# Side-chain changes in a nanobody directed at a Lin0512 family protein

The nanobody covered a surface made mostly of β-strands on its target, a Lin0512 family protein from Bacillota. The site ran from the edge of the N-terminal strand across the neighbouring strands to a helix. Every structure and binding outcome described here was predicted by computation, not measured.

Target sequence: MEAVLIKRFIVEFGYGVDLHGQDVNKAAQKAVKDAISHSCLCGLTEILGVDLNEIVVEATVAVSRPEEIEEEGIKAVLPIGEKYVKAIKGGMRVAGIKEPEFGDKDDTIEVAVACITVNIK

Starting binder sequence: QVQLVETGGGLVQAGGSLRLSCAASGNIGSLLSEGWYRQAPGKQRELVAAIYSSGSTKYADSVQGRFTISRDNAKNAVYLQMNSLTPEDTAVYFCNALYRRPDNPGEMILYWGQGTQVTVSS

Co-folded model of the target and the binder:
Amino acid sequence: MEAVLIKRFIVEFGYGVDLHGQDVNKAAQKAVKDAISHSCLCGLTEILGVDLNEIVVEATVAVSRPEEIEEEGIKAVLPIGEKYVKAIKGGMRVAGIKEPEFGDKDDTIEVAVACITVNIK
Amino acid sequence: QVQLVETGGGLVQAGGSLRLSCAASGNIGSLLSEGWYRQAPGKQRELVAAIYSSGSTKYADSVQGRFTISRDNAKNAVYLQMNSLTPEDTAVYFCNALYRRPDNPGEMILYWGQGTQVTVSS
């Protein structure tokens, strides 16, 4: 038996808003981008002896309709590592103003929250 | 503590099929992924197939369309169906599994099996 312990290195949080929002994926992807901006992960890959095969990234997104989340769309936002996505019910839906000239279909705003953990072997 | 046991390896003629099984036992946490890797003599170990807890799968280009990974959640087992085998598929095949630790949820642990030999003769 061989076992490798993988420990959490970075935890980042973000939020994303879809002002015209019927699509939880756009809000969630913005939340993930917001979370990863706090650590500049793309720049770190160029500078570091970080071995990419030793990185495991978990993205948890909280949205009003988690069953609609497309896992591959979230993974595509994450720049490095072996990627895992979990969608849970959460975030906020808040009242907005319906603006037909922007293509709004209802008067609500989707607010998604993301938690990104970067784990190293 | 988790133990992974591979079975199903052996000698097969080119064009034949084998089914590998990997059974997990012990203090199993929450599953994140399982995979099959292989290592031929003188080569680096390479990913063959992975299955994630979501049910999504990933395959190496060299096996796409010939190999199928699947999981039986009730048995805590993962399988690799290998069809249309060629001598280039000869290798030791290892399973792995990534779990969230049951006693420390901020940590994960990756387990490896001991490997099973697959030999494809021409």
């Amino acid at each position: 038996m061989e076992a490798v312990l993988i420990k959490r290195f970075i935890v980042e949080f973000g939020y994303g808003v879809d002002l015209h929002g019927q699509d939880v994926n756009k809000a969630a992807q913005k939340a993930v981008k917001d979370a990863i901006s706090h650590s500049c992960l793309c720049g770190l890959t160029e500078i570091l002896g970080v071995d990419l095969n030793e990185i495991v990234v978990e993205a948890t997104v909280a949205v009003s309709r988690p069953e609609e989340i497309e896992e591959e769309g979230i993974k595509a936002v994450l720049p490095i590592g072996e990627k895992y996505v979990k969608a849970i019910k959460g975030g906020m839906r808040v009242a907005g103003i319906k603006e037909p000239e922007f293509g709004d279909k209802d008067d609500t705003i989707e607010v998604a929250v993301a938690c990104i953990t970067v784990n190293i072997k | 503590q988790v133990q992974l046991v591979e079975t199903g390896g052996g000698l097969v003629q080119a064009g034949g099929s084998l089914r590998l099984s990997c059974a997990a036992s012990g203090n199993i946490g929450s599953l994140l992924s399982e995979g099959w890797y292989r290592q031929a003599p003188g080569k680096q170990r390479e990913l063959v197939a992975a299955i994630y807890s979501s049910g999504s799968t990933k395959y190496a280009d060299s096996v796409q369309g010939r190999f199928t990974i699947s999981r039986d959640n009730a048995k805590n087992a993962v399988y690799l169906q290998m069809n249309s085998l060629t001598p280039e598929d000869t290798a030791v095949y290892f399973c792995n599994a990534l779990y969230r630790r049951p006693d420390n949820p901020g940590e994960m642990i990756l387990y490896w099996g001991q490997g099973t030999q697959v030999t494809v003769s021409s």

Residues were numbered sequentially along each chain, not by an antibody scheme. Initially, binder M108 and L110 in CDR3 and framework residue W112 formed backbone hydrogen bonds with target I6, V4 and E2, respectively, while all three CDRs contacted target Y84. Each trial changed the template, meaning the best design so far, and was compared with it.

## CDR3 at the strand edge

Trial 1 made the change L110→W, at a leucine whose backbone paired with target V4. The prediction classed it as roughly affinity-neutral, and the template was retained. Tryptophan kept the backbone bond and lay against target I6, E54, V56 and E82, while binder L98 gained contact with target V56. Extra bulk on this partly acidic patch apparently offered little.

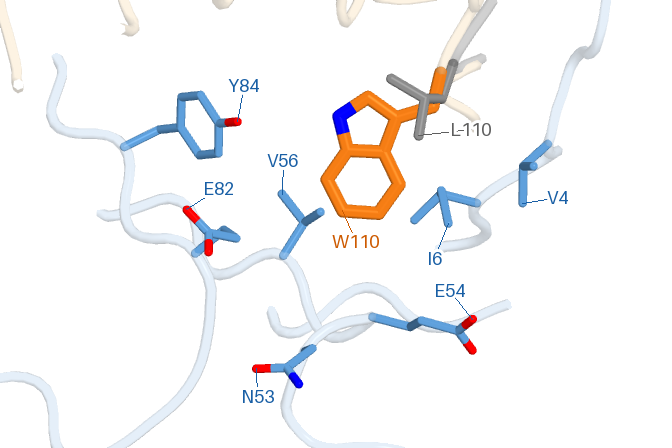
Binder L110→W near target V4, I6, E54, V56 and E82, with the old side chain gray, the new one orange and target residues blue. The close-ups each come from a single predicted structure, whose polar contacts are dashed; the text counts only contacts that most of the models share.

Trial 2 replaced the same backbone-paired leucine through L110→R. The interface was predicted to become stronger, and this variant became the template. Arginine preserved the bond to target V4 and added a salt bridge with target E82. Binder L98 again reached target V56, and binder Y52 lost its hydrogen bond to target E82. Because the V56 contact had also appeared with tryptophan, charge pairing was the likelier source of the gain.

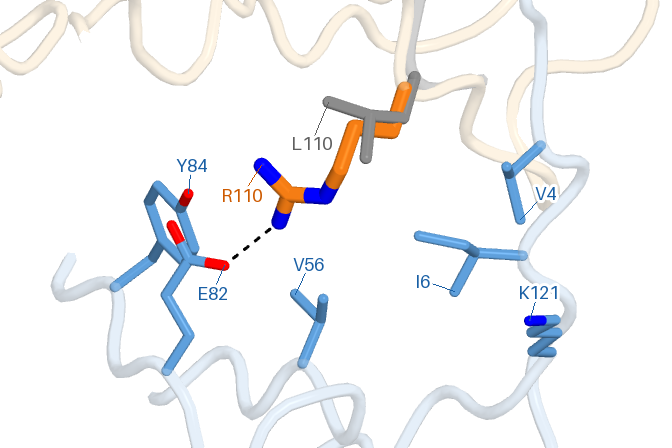
Binder L110→R near target V4, I6, V56, E82 and Y84.

## The loops around target Y84

Trial 3 combined Y52→K + R101→V + I109→Y. In CDR2, Y52 had rested on target Y84; in CDR3, R101 had grazed target L5, and I109 target A3, V4 and L5. In this variant the modelled interaction was greatly weakened. No reliable binding arrangement emerged, so contacts could not explain the loss or assign it to one change.

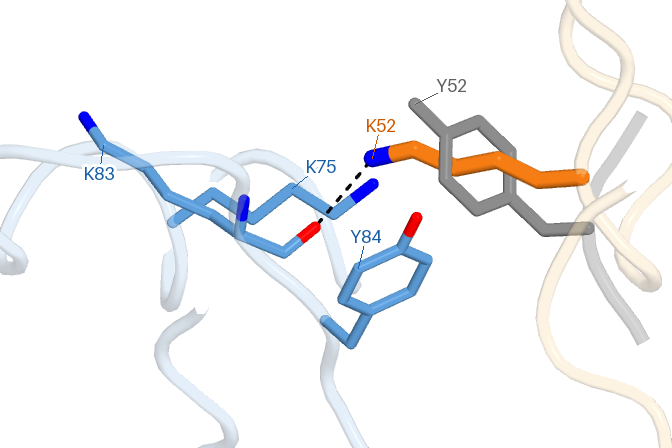
Binder Y52→K near target K75, K83 and Y84.

Trial 4 introduced S33→V in CDR1, where serine had both touched target Y84 and hydrogen-bonded to it. The computed effect was affinity-reducing. Valine still touched the tyrosine but had no hydroxyl to bond with it, and binder S56 lost a hydrogen bond to target E71 in the helix. Either polar loss could have contributed.

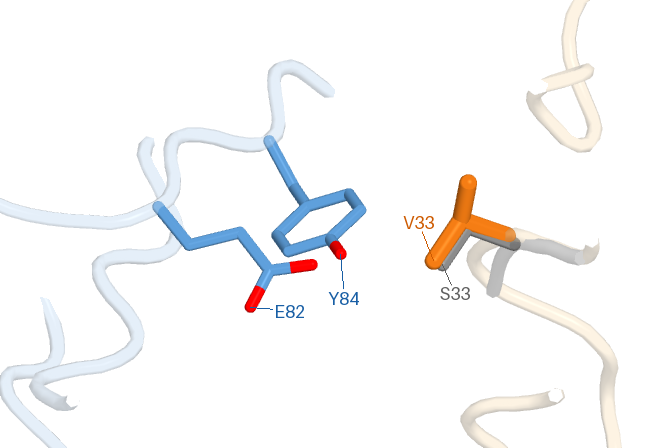
Binder S33→V beside target E82 and Y84.

Trial 5 applied S33→E + R100→F + I109→V. S33 had bonded to target Y84, R100 in CDR3 had formed a salt bridge with target E58, and I109 had brushed the N-terminal strand. Under these changes, a weaker interface was predicted. Binder E33 kept the hydrogen bond, F100 met target E58 without charge pairing, and V109 rested on target A3. Binder R110 gained a hydrogen bond to target Y84, while binder L98 and M108 lost contact with target V56 and E58, respectively. Removing a positive charge and adding a negative one near target glutamates plausibly hurt, although no change was isolated.

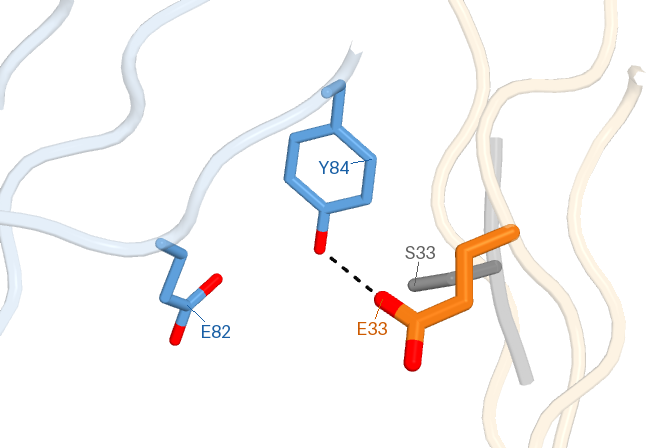
Binder S33→E beside target E82 and Y84.

## CDR3 and the charged residues around the strand

Trial 6 combined L32→V + G106→D + R110→G. L32 in CDR1 had contacted target Y84, G106 in CDR3 had grazed target R8, and R110 had bonded to target V4 and E82. The predicted interaction was weakened. Binder V32 still met Y84 and D106 paired with target K86, but G110 lost both of arginine's bonds. The nanobody shifted, bringing its Y37 against target N53, E54 and K121 and taking its S33 and Y52 off target Y84. Flexible glycine may have loosened the strand pairing, though this trial alone could not show that.

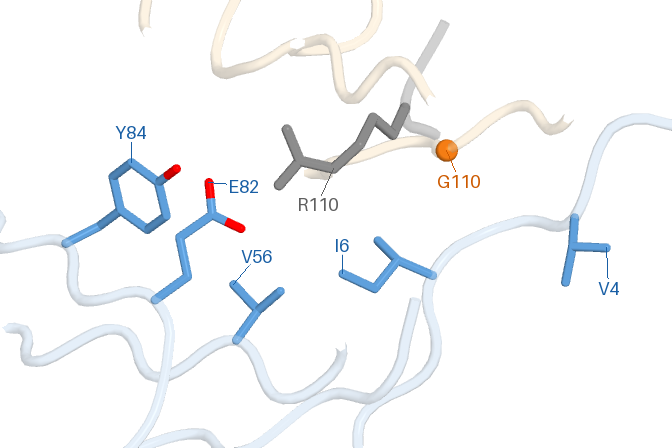
Binder R110→G near target V4, I6, V56, E82 and Y84.

Trial 7 made the single change G106→P, at the glycine lying lightly against target R8. It was classed as about affinity-neutral in the prediction and was not carried forward. Proline only skimmed target R8 and N119, suggesting that the loop tolerated a stiffer residue without gaining much from it.

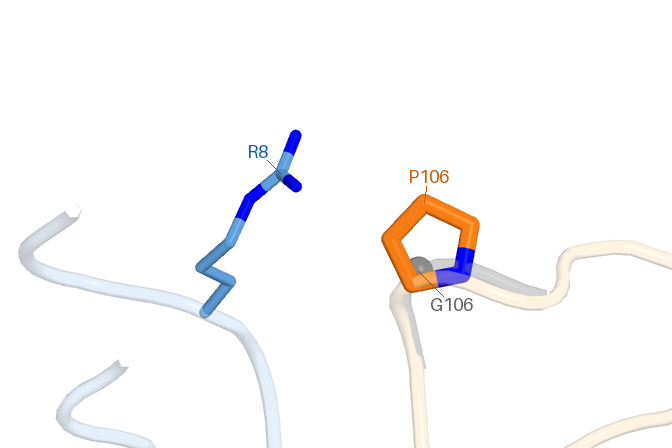
Binder G106→P beside target R8.

Trial 8, R110→E, reversed the charge of the residue paired with target E82. The interface was computed to become weaker. Glutamate kept the backbone bond to target V4 and formed a salt bridge with target K121 instead, while binder L98 lost contact with target V56. The new pair apparently did not compensate, perhaps because it left a negative charge near target E82.

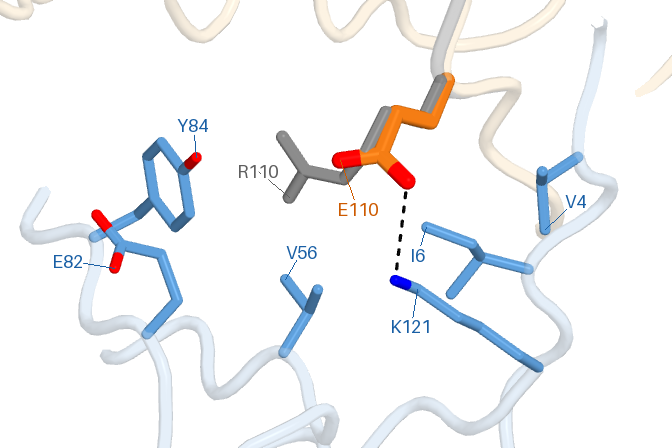
Binder R110→E near target V4, V56, E82 and K121.

Trial 9 introduced E107→Q in CDR3, where glutamate had lain against target L5 and K7. The modelled interaction was essentially preserved, and the template stayed the same. Glutamine kept only the L5 contact. The original charge, which had formed no salt bridge, probably contributed little.

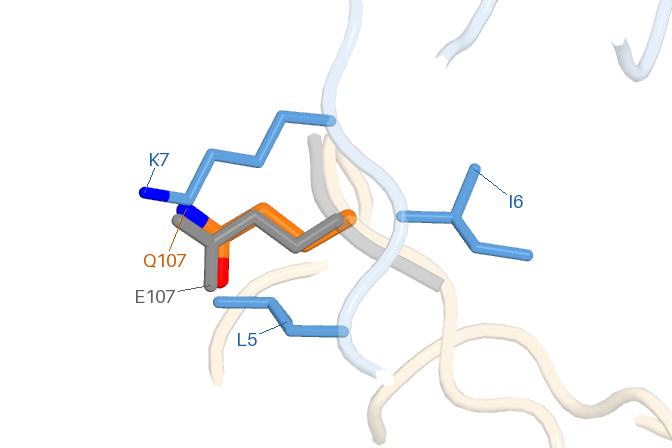
Binder E107→Q beside target L5, I6 and K7.

Trial 10 combined L31→F + G106→P + E107→D. L31 in CDR1 had made no consistent target contact, G106 had grazed target R8, and E107 had touched target L5 and K7. The combination was predicted to be affinity-enhancing and became the template. Binder D107 kept the L5 contact and formed a salt bridge with target K7, P106 settled against target R8, and framework L4 reached target M1. Binder F31 still lacked a stable partner. The shorter acid, possibly helped by a stiffer loop, may have positioned its charge better. Proline alone had been neutral, however, and the contributions could not be separated.

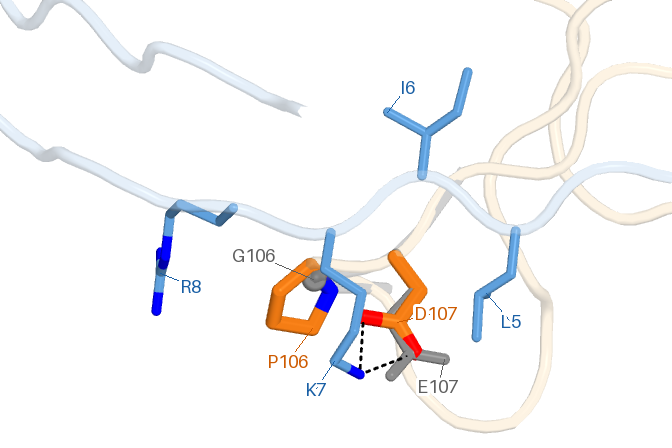
Binder G106→P + E107→D beside target L5, I6, K7 and R8.

## CDR1 and CDR3 across the sheet

Trial 11 applied I28→L + L32→M + Y99→R. Neither I28 in CDR1 nor Y99 in CDR3 had consistently touched the target, and L32 had only brushed target E58 and Y84. The interface was expected to weaken. Binder M32 rested on Y84, while L28 and R99 remained without steady partners. Binder P106 and D107 gained hydrogen bonds to target N119 and R8, respectively, but the D107 salt bridge with target K7 gave way to simple contact. Binder L4 also left target M1, and binder M108 left target E58. These scattered differences suggested an indirect effect on loop placement.

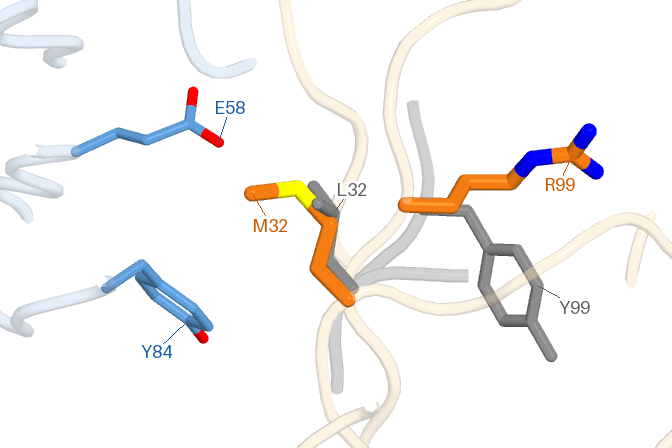
Binder L32→M + Y99→R with target E58 and Y84.

Trial 12 made S33→V on the current template, where serine still bonded to target Y84. In this variant the computed interaction was weakened. Valine touched the tyrosine without a hydrogen bond, and no other contacts changed. Together with trial 4, this pointed to the serine hydroxyl as the useful feature.

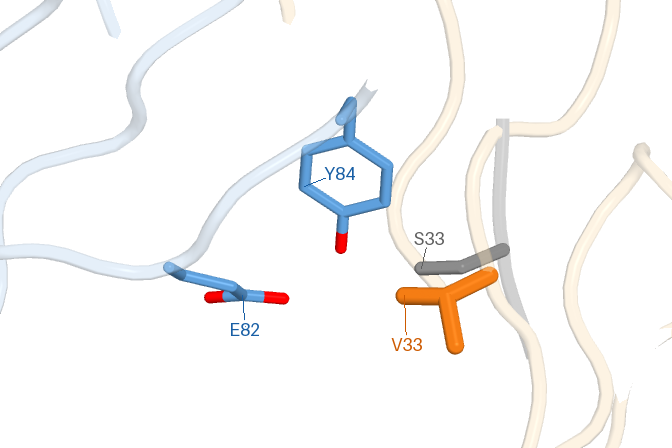
Binder S33→V beside target E82 and Y84.

Trial 13, I109→V, shortened a side chain resting on target A3. The prediction classed it as affinity-reducing. Valine kept that contact, so local packing did not explain the result. Binder D107 lost its salt bridge with target K7, possibly through a small adjustment of CDR3.

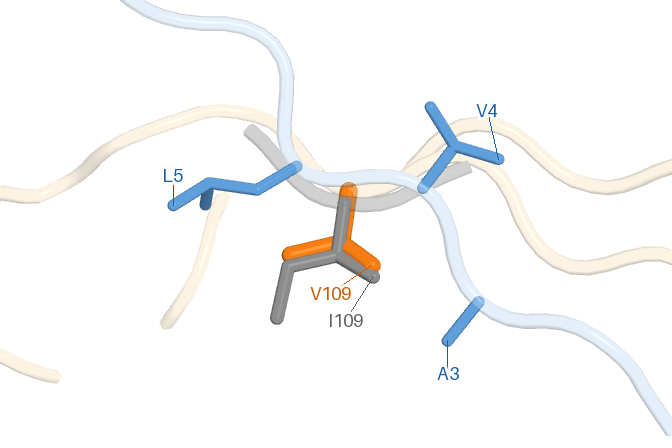
Binder I109→V beside target A3, V4 and L5.

Trial 14 introduced R110→G alone, replacing the residue bonded to target V4 and E82. A weaker interface was predicted. Both bonds disappeared, leaving glancing contacts with target V4, L5 and I6, and the nanobody moved. Binder S33 bonded to target E82 and binder Y37 to target N53, while binder S33 and Y52 no longer lay against target Y84 and binder L4 left target M1. Leucine, tryptophan, arginine and glutamate had all maintained the backbone bond, so glycine's flexibility and low strand propensity probably caused the shift.

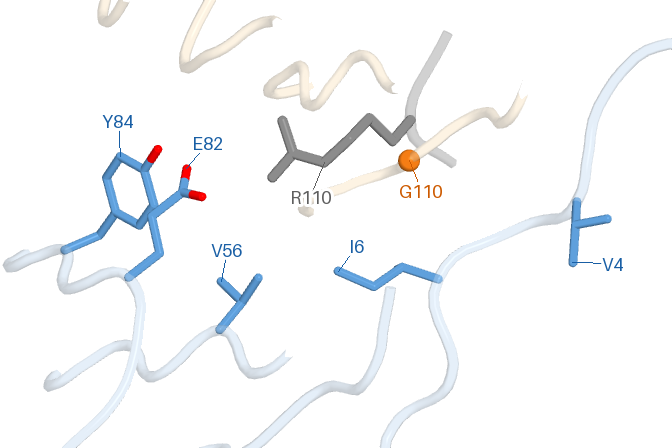
Binder R110→G near target V4, I6, V56, E82 and Y84.

Trial 15 made L98→W in CDR3, where leucine had nestled against target V56 and Y84. The modelled interaction was severely weakened, and the nanobody could not be placed with confidence. The indole ring was probably too large for this space, although no dependable contacts were available to confirm it.

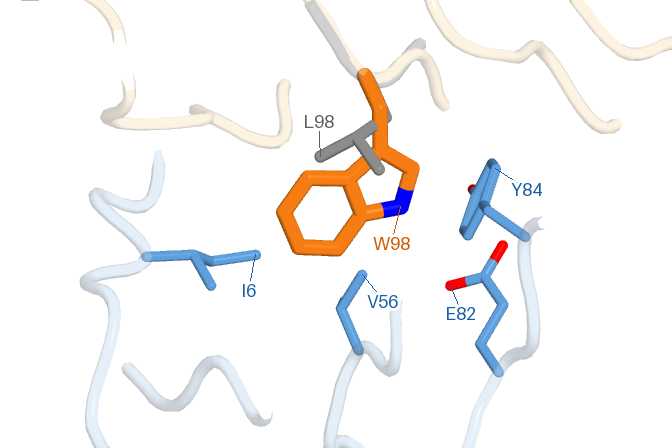
Binder L98→W, overlaid on the template's pose, with target I6, V56, E82 and Y84.

## The whole interface

The best design came from trial 10 and carried L31→F + G106→P + E107→D + L110→R. It was predicted to bind far better than the starting nanobody, with moderate confidence in the modelled interface.

Final binder sequence: QVQLVETGGGLVQAGGSLRLSCAASGNIGSFLSEGWYRQAPGKQRELVAAIYSSGSTKYADSVQGRFTISRDNAKNAVYLQMNSLTPEDTAVYFCNALYRRPDNPPDMIRYWGQGTQVTVSS

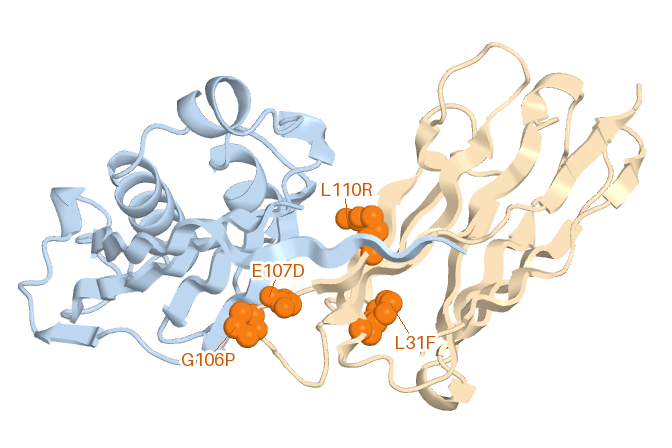
The final complex, with the target pale blue, the binder pale orange and side chains that differ from the start shown as orange spheres.

The predictions favored a binder that paired its backbone at positions 108, 110 and 112 with the target's N-terminal strand and matched the surrounding charges. Arginine at 110, opposite target E82, had the clearest support. Aspartate at 107 facing target K7 and proline at 106 against target R8 were favored only as part of a combination, and binder R100 retained its pairing with target E58. Around target Y84, the preferred binder had a hydrogen-bonding serine at 33, a medium-sized aliphatic residue at 98 and the original tyrosine at 52, which was never changed alone. Isoleucine was preferred at 109. The predictions disfavored glycine or glutamate at 110, valine at 33 or 109, and especially tryptophan at 98.